Mutational analysis of a minibinder against an AsnC family transcriptional regulator

The target was an AsnC family transcriptional regulator from Hyphomicrobiales.

Target sequence: MLDRIDRKILAILQQDARITNLELAERVGLSPAPCLRRVRALEESGIIRQYAALLDPARIGMGLYVIVELRLKEQTREFFERFEKRVLKFPEVTECFLIAGEWDYSLRVIAADLASYQSFLLDRLMFGDSDVASFRTTVIMKKVKSTTSLDVQAIQVKAS

Starting binder sequence: SSEIQLANAILNYRLQTAFFRRRNPGMSDEELLDKVRRNLGGDFSDEILEEAREIVREELEAQR

Backbone model:
Amino acid sequence: MLDRIDRKILAILQQDARITNLELAERVGLSPAPCLRRVRALEESGIIRQYAALLDPARIGMGLYVIVELRLKEQTREFFERFEKRVLKFPEVTECFLIAGEWDYSLRVIAADLASYQSFLLDRLMFGDSDVASFRTTVIMKKVKSTTSLDVQAIQVKAS
Amino acid sequence: SSEIQLANAILNYRLQTAFFRRRNPGMSDEELLDKVRRNLGGDFSDEILEEAREIVREELEAQR
């Protein structure tokens, strides 16, 4: 499926998706038409899932990032499905992981400040009969590393 | 650092006491603090938990 040219296209697009097809073709050693066909094939196959701008949260006033771990009242399929359906509706929750161990879920929540986070947590996420038995909050003091890039060369190493 | 750990413990005490009070409006301040202490056990040192507890106890009393 992915040959050497495709992997080079993916590596470049992961760093600069606004590159023109002409410049991309030049960098990968193709004329524009075959380069465009490869990019379209990668899009149609779903290997390129989407294009999106990455924002700096601090510059748009969303400077607080929080890990929330929570446990549901019961660990049944009904409780898990109901909670997951509800959490998908909250734009404040940027990630939600079903995890092994003492806690059932680990969430990543973004907010402007502690007051906004507290209001979201208590008045929306935990409001009413929320199925949550307990939770704990950990403020993320620093994001040392966060990337969307995948090392497409590692796939080649495992093909043998 | 111990300062960061204390701040996080205080935050958790505030959030969890509010959470449990809404679900158990008849629970006393001491019962709320005891429940939160048990929930946070193992995540922080005993010294930090007791200091955070006292800070939040004073805040709860001031709200009355």

All structures and effects on binding described here were computed rather than measured, and may be mistaken.

The first variant of the binder carried N8→T/F19→K/F20→W/R23→V, all in helix 1. N8 had hydrogen-bonded to the backbone of target T137, F19 had rested against target M126 and F135, and F20 had grazed target A133. R23 had hydrogen-bonded to target S130 and the V132 backbone, close to the like charge of K73. The set was predicted to destabilize the complex severely, and no binding mode could be assigned reliably. Placing lysine on a hydrophobic patch was a plausible cause, although the four effects could not be separated.

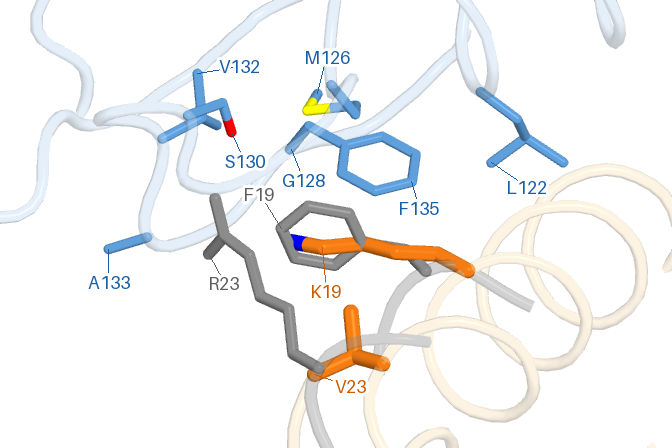
F19→K and R23→V (old side chains gray, new ones orange) beside target M126, S130, V132 and F135 (blue). Dashes in these pictures mark polar contacts in a single prediction; some don't hold up in repeat predictions, and the text doesn't count them.

R22→F replaced a helix 1 arginine that had lain against target L122, hydrogen-bonded to its backbone and formed a salt bridge with target D123. This single mutation was strongly disfavored by the calculation, which left the binder's placement uncertain. Phenylalanine can cover a leucine but offers neither a charge nor a hydrogen-bond donor, so the polar end of arginine probably mattered.

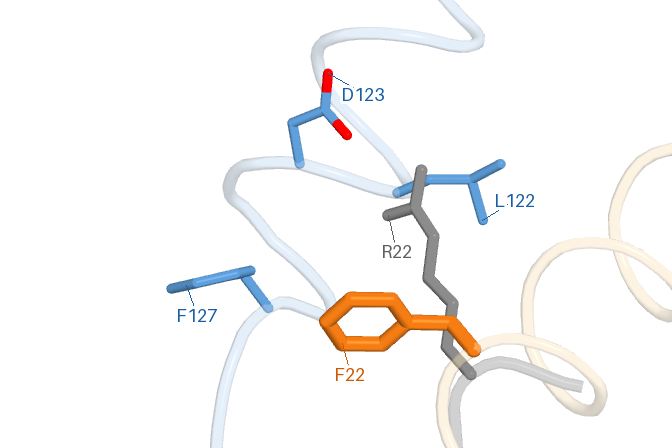
R22→F with target L122, D123 and F127.

R23→Q altered the neighboring arginine, which had bonded to target S130 and V132 while sitting near K73. The variant was superior by the score and became the parent, the design on which further mutations were made. Q23 touched target K73 and G128 only lightly. Relief of repulsion between two positive charges may have outweighed the lost hydrogen bonds.

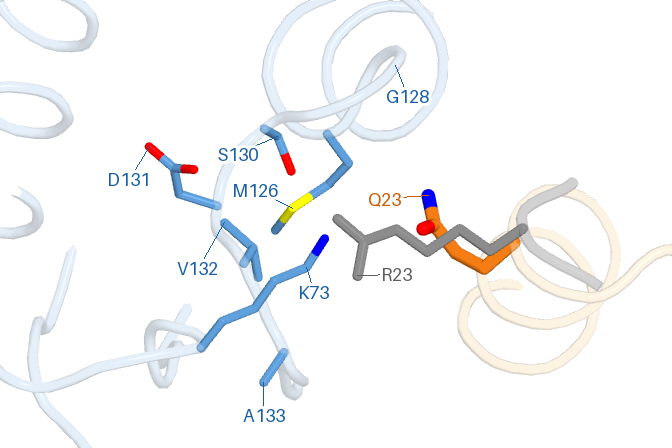
R23→Q with target K73, G128, S130 and V132.

E54→D shortened an acidic residue in helix 3 that had made no lasting contact with the target. It was predicted to be tolerated, with no clear gain, and the parent was retained. D54 kept the same charge and likewise stayed clear of the interface.

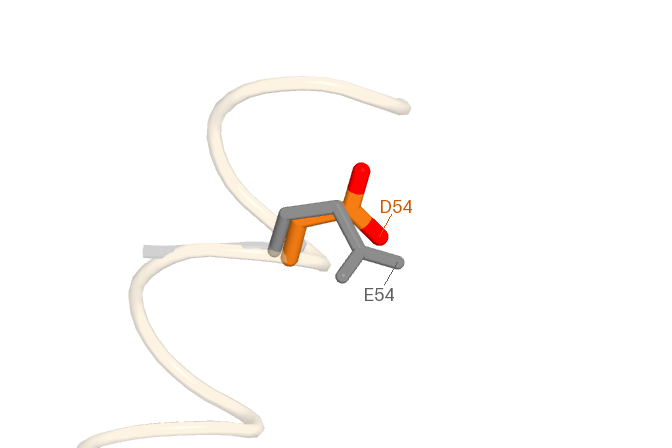
E54→D, with no target residue near enough to be drawn.

F20→Y/K35→R combined a helix 1 position that had brushed target A133 and S134 with a helix 2 position that had no stable contact. The pair was predicted to stabilize the complex, and both mutations passed into the new parent. Y20 hydrogen-bonded to the backbone of target A133, and R35 just reached the same residue. A hydroxyl group suits the exposed backbone of a strand, but neither mutation was tested alone, so the gain could not be assigned to it.

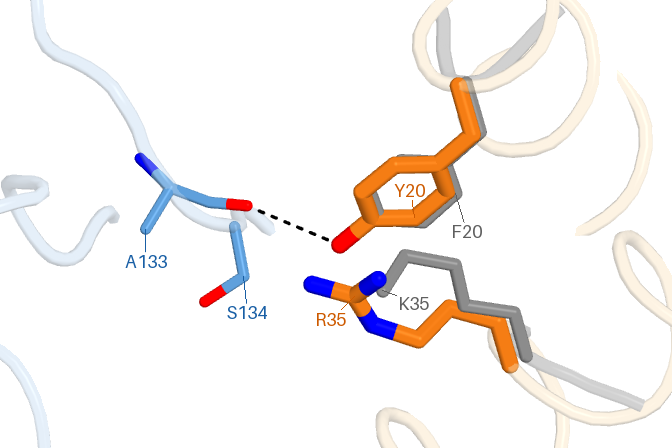
F20→Y and K35→R with target A133 and S134.

N8→L/N12→Y replaced two asparagines of helix 1. N8 had hydrogen-bonded to the backbone of target T137 and V139, and N12 had both bonded to the T137 backbone and lain against that residue. The variant was far inferior by the score. L8 met target V139, while Y12 covered T137 and V139 and bonded to the V139 backbone. Binder F19 gained contact with target A133, but Y20 lost its hydrogen bond and D43 its close packing with target R136. Small amides can satisfy the backbone groups along a strand, and the added bulk apparently did not compensate for their loss.

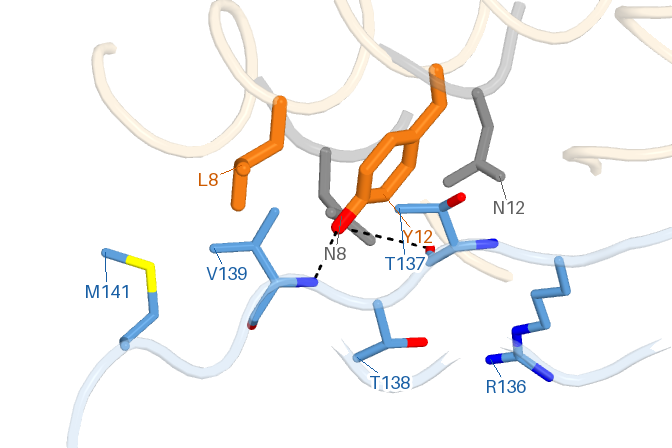
N8→L and N12→Y with target T137, T138 and V139.

R22→I/D43→N removed the binder's side of two salt bridges, from R22 to target D123 and from the loop residue D43 to target R136. R22 had also bonded to the backbone of target L122. The calculation disfavored the pair. I22 made no sustained contact, whereas N43 still lay against target R136 and hydrogen-bonded to it, and binder L40 moved into contact with R136 too. These neutral interactions seemed an incomplete substitute for the charge pairs.

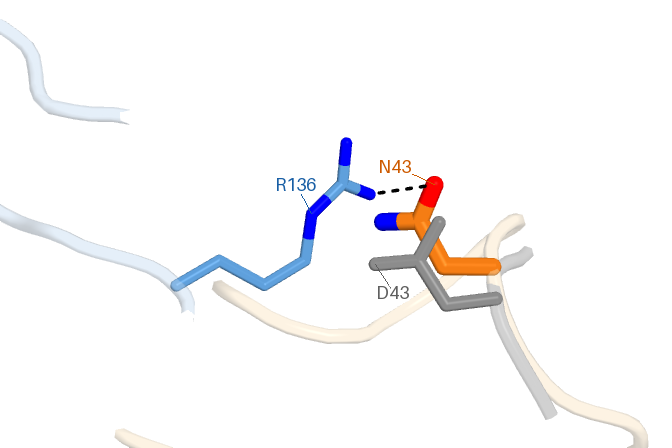
D43→N with target R136.

The next variant was L15→M/Q16→Y/F19→I/L40→H. L15 had nestled among target Y117, Q118, L121, L122, F135 and T137, and Q16 had lain against target F135 and bonded to its backbone. F19 had contacted target M126, V132 and F135, while L40 in helix 2 had skimmed R136. The combination was predicted to be highly damaging and yielded no dependable model of the complex. The replacements at 15 and 19 were still hydrophobic, so shape may have mattered, though losing the Q16 amide could equally have been responsible.

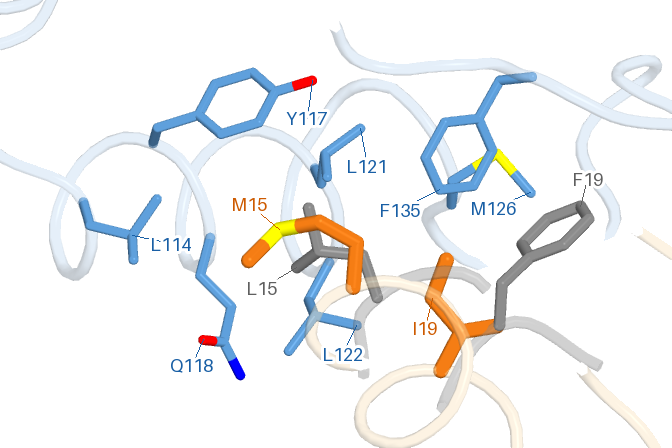
L15→M and F19→I with target Y117, L121, L122, M126 and F135.

In N12→A/N39→Q, the first asparagine had contacted target T137 and bonded to its backbone, while the second, in helix 2, had only grazed target S134. Marked destabilization of the complex was predicted, and the binder could not be positioned with confidence. Since N39→Q was a conservative change at the margin, loss of the N12 hydrogen bond was the likelier cause. This agreed with the result for the variant containing Y12, although neither isolated the position.

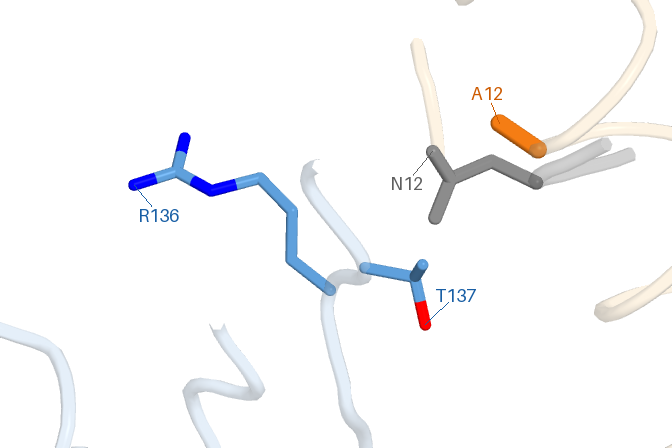
N12→A with target R136 and T137.

E54→D was then made in the parent containing Y20 and R35, where E54 still lay away from the target. The calculation was again indifferent, and the mutation was not kept. As before, D54 formed no persistent contact.

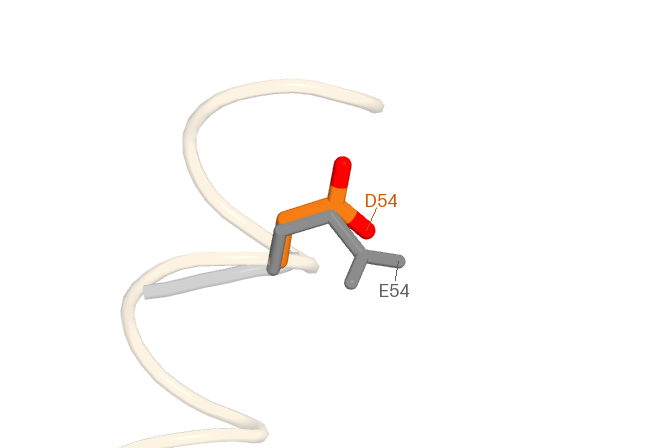
E54→D, shown without target residues because none lies close by.

N8→F/Q16→E/F19→L/R22→G ran along the contact face of helix 1. N8, Q16 and R22 had bonded to the target backbone at T137 and V139, at F135 and at L122, respectively. R22 had also paired with target D123, and F19 had covered target M126, V132 and F135. By the score, this variant fell far below the parent, and its binding mode was unresolved. None of the new side chains at 8, 16 and 22 could donate a hydrogen bond as the old ones could, and glycine may also have weakened the helix.

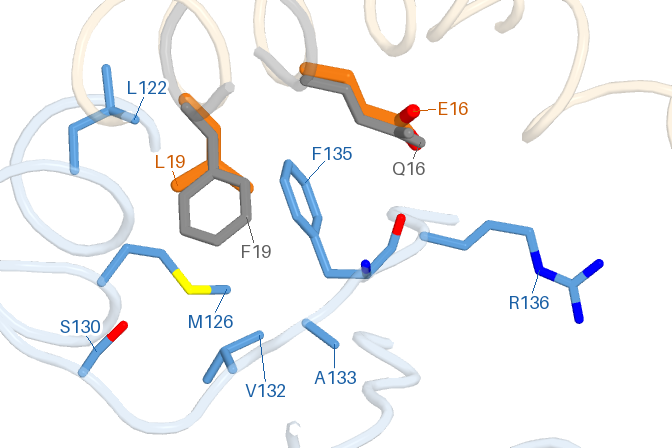
Q16→E and F19→L with target M126, V132, F135 and R136.

Y20→K/D43→Q changed the tyrosine bonded to the backbone of target A133 and the aspartate paired with target R136. The calculation strongly disfavored this variant. K20 had no regular partner on the target, and Q43 lay against R136 without a salt bridge. Binder F19 also lost contact with target V132, while R22 gained packing with L122. As with N43, neutralizing the aspartate was a likely cost, to which removal of the ring beside F19 may have added.

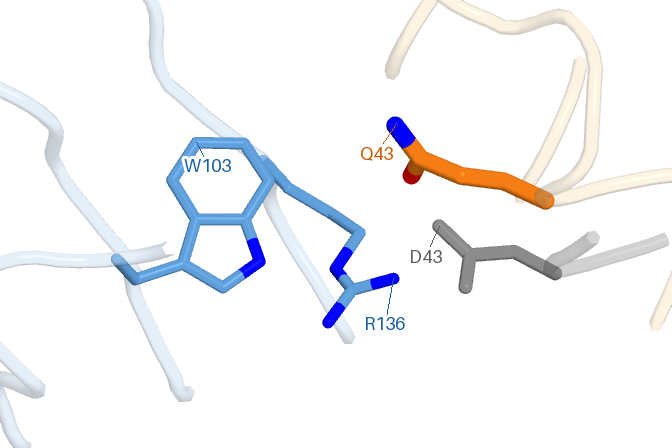
D43→Q with target W103 and R136.

A18→I/F19→I/R35→W/D43→L involved two helices and a loop. A18 had sat against target L122, F19 against M126, V132 and F135, and R35 at the fringe of A133, while D43 had paired with target R136. The set was predicted to be very damaging, with no trustworthy placement of the binder. Crowding at position 18, loss of the F19 ring and loss of the salt bridge were all possible reasons.

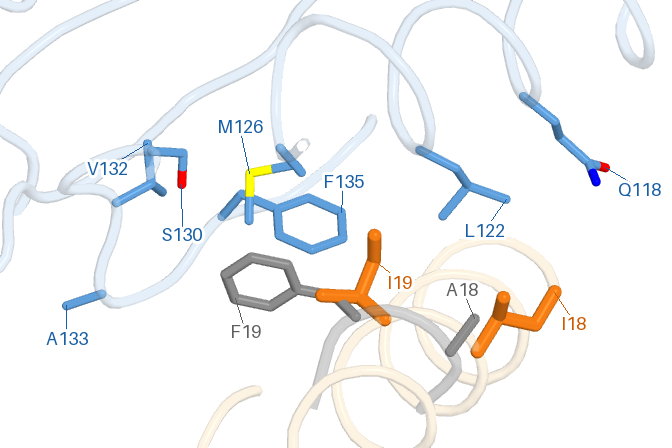
A18→I and F19→I with target L122, M126, V132 and F135.

Y13→F/E31→Q/L49→I/E58→A affected residues in all three helices, none of which had consistently touched the target. The mutations were predicted to be tolerated, but offered no advantage over the parent, which was kept. The new residues also stayed off the interface. The bond from binder Y20 to target A133 disappeared without evident cost, suggesting that it was dispensable.

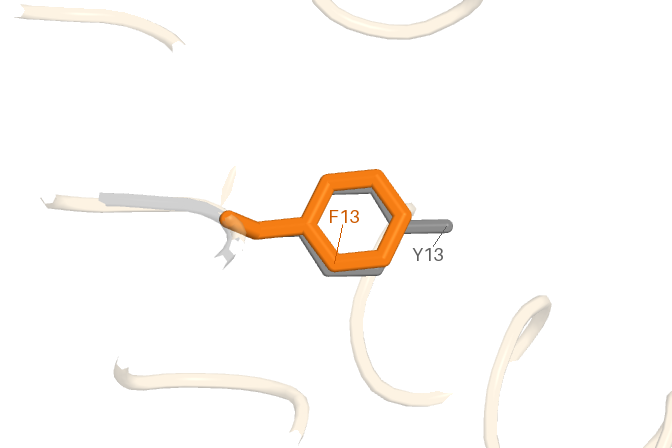
Y13→F, with no target residue within drawing range.

L15→E/F19→V/Q23→W/D43→W replaced the leucine and phenylalanine that had flanked target F135, the glutamine that had brushed target K73 and V132, and the aspartate paired with target R136. A large loss of complex stability was predicted, and no well-defined arrangement emerged. Burying a carboxylate near target L121 and F135 would be expected to be costly, though the other three mutations may have contributed.

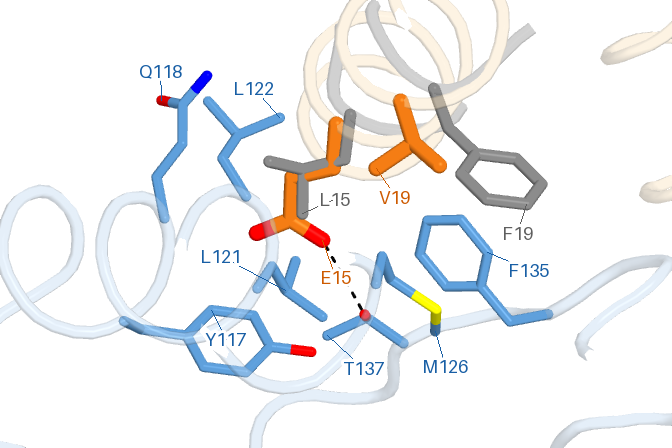
L15→E and F19→V with target Y117, L121, M126 and F135.

I48→V removed a methylene group from a helix 3 residue with no enduring target contact. Variant and parent were about equal by the score, so the parent stood. V48 also remained outside the interface, and the binder appeared to accommodate the smaller side chain.

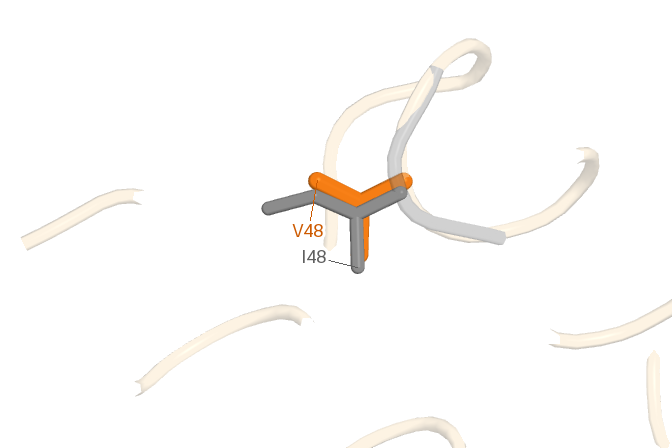
I48→V, with no target residue close enough to appear.

A9→V/N39→G/R53→K/E54→D changed one residue in helix 1, one in helix 2 and two in helix 3. Only N39 had touched the target, and only lightly, at S134. The combination was predicted to be advantageous, and all four mutations were carried forward. None of the new residues made a lasting target contact, and the bond from binder Y20 to target A133 was lost, so the contacts did not explain the gain. E54→D had been neutral alone, which pointed to the other mutations or their combination.

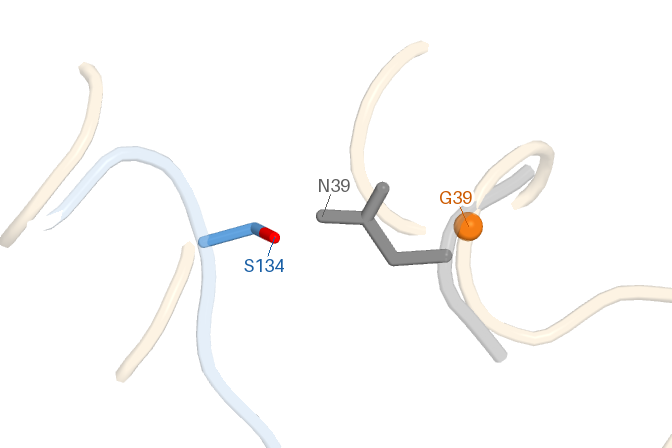
N39→G with target S134.

I4→D/S28→T/E58→A/E61→A altered an isoleucine early in helix 1, which had leaned on target M141, along with one loop residue and two helix 3 residues that lacked stable contacts. The calculation neither favored nor disfavored the set, and it was not adopted. D4 only grazed target M141 and the others remained out of contact, implying that this peripheral hydrophobic contact contributed little.

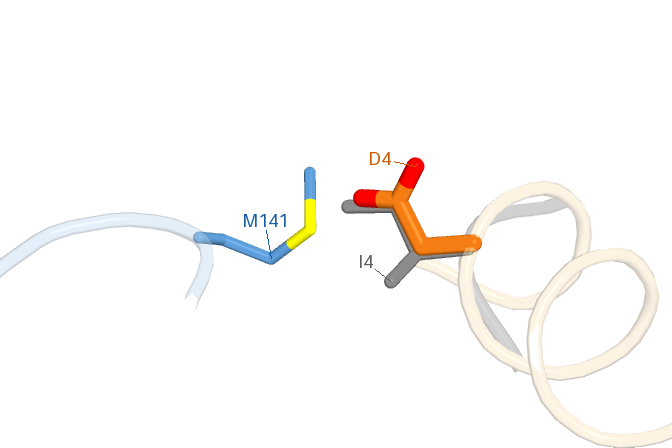
I4→D with target M141.

The best design overall therefore carried A9→V/F20→Y/R23→Q/K35→R/N39→G/R53→K/E54→D. It was far superior to the starting binder by the score, and its interface was predicted with confidence. In this model, Q23 hydrogen-bonded to the backbone of target G128.

Final binder sequence: SSEIQLANVILNYRLQTAFYRRQNPGMSDEELLDRVRRGLGGDFSDEILEEAKDIVREELEAQR

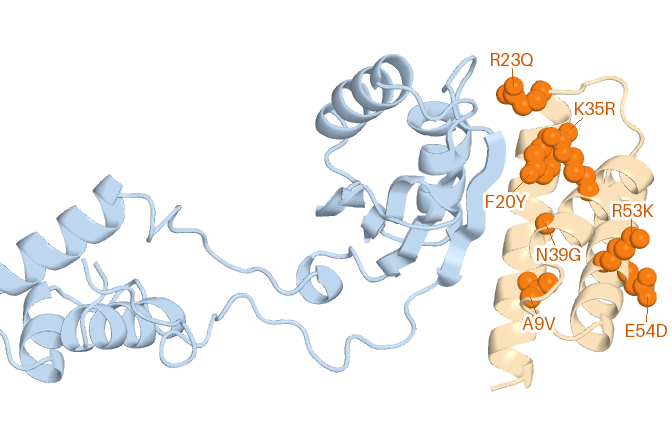
The whole final complex, with the target pale blue, the binder pale orange and side chains that differ from the start as orange spheres.

Taken together, the predictions favored a binder that laid helix 1 between a target helix and the adjoining strand. Binder L11, L15, A18 and F19 formed the hydrophobic center, covering target L114, Y117, L121, L122, M126, V132 and F135. Beside them, the amides of N8, N12 and Q16 bonded to the target backbone at V139, T137 and F135. Two salt bridges completed the interface, from binder R22 to target D123 and from binder D43 to target R136. Most of these positions were changed only in combination, and L11 not at all, so the direct evidence was firmest for arginine at 22 and for glutamine over arginine at 23.

The calculations thus favored keeping leucine at binder position 15, phenylalanine at 19, amides at 8, 12 and 16, a positive charge at 22, a negative charge at 43 and a neutral polar residue at 23. They argued against placing charge in the hydrophobic center, trading backbone-binding amides for bulk, neutralizing the salt bridges or setting a positive residue beside target K73. Binder position 4 and the tested sites away from the interface allowed the most freedom.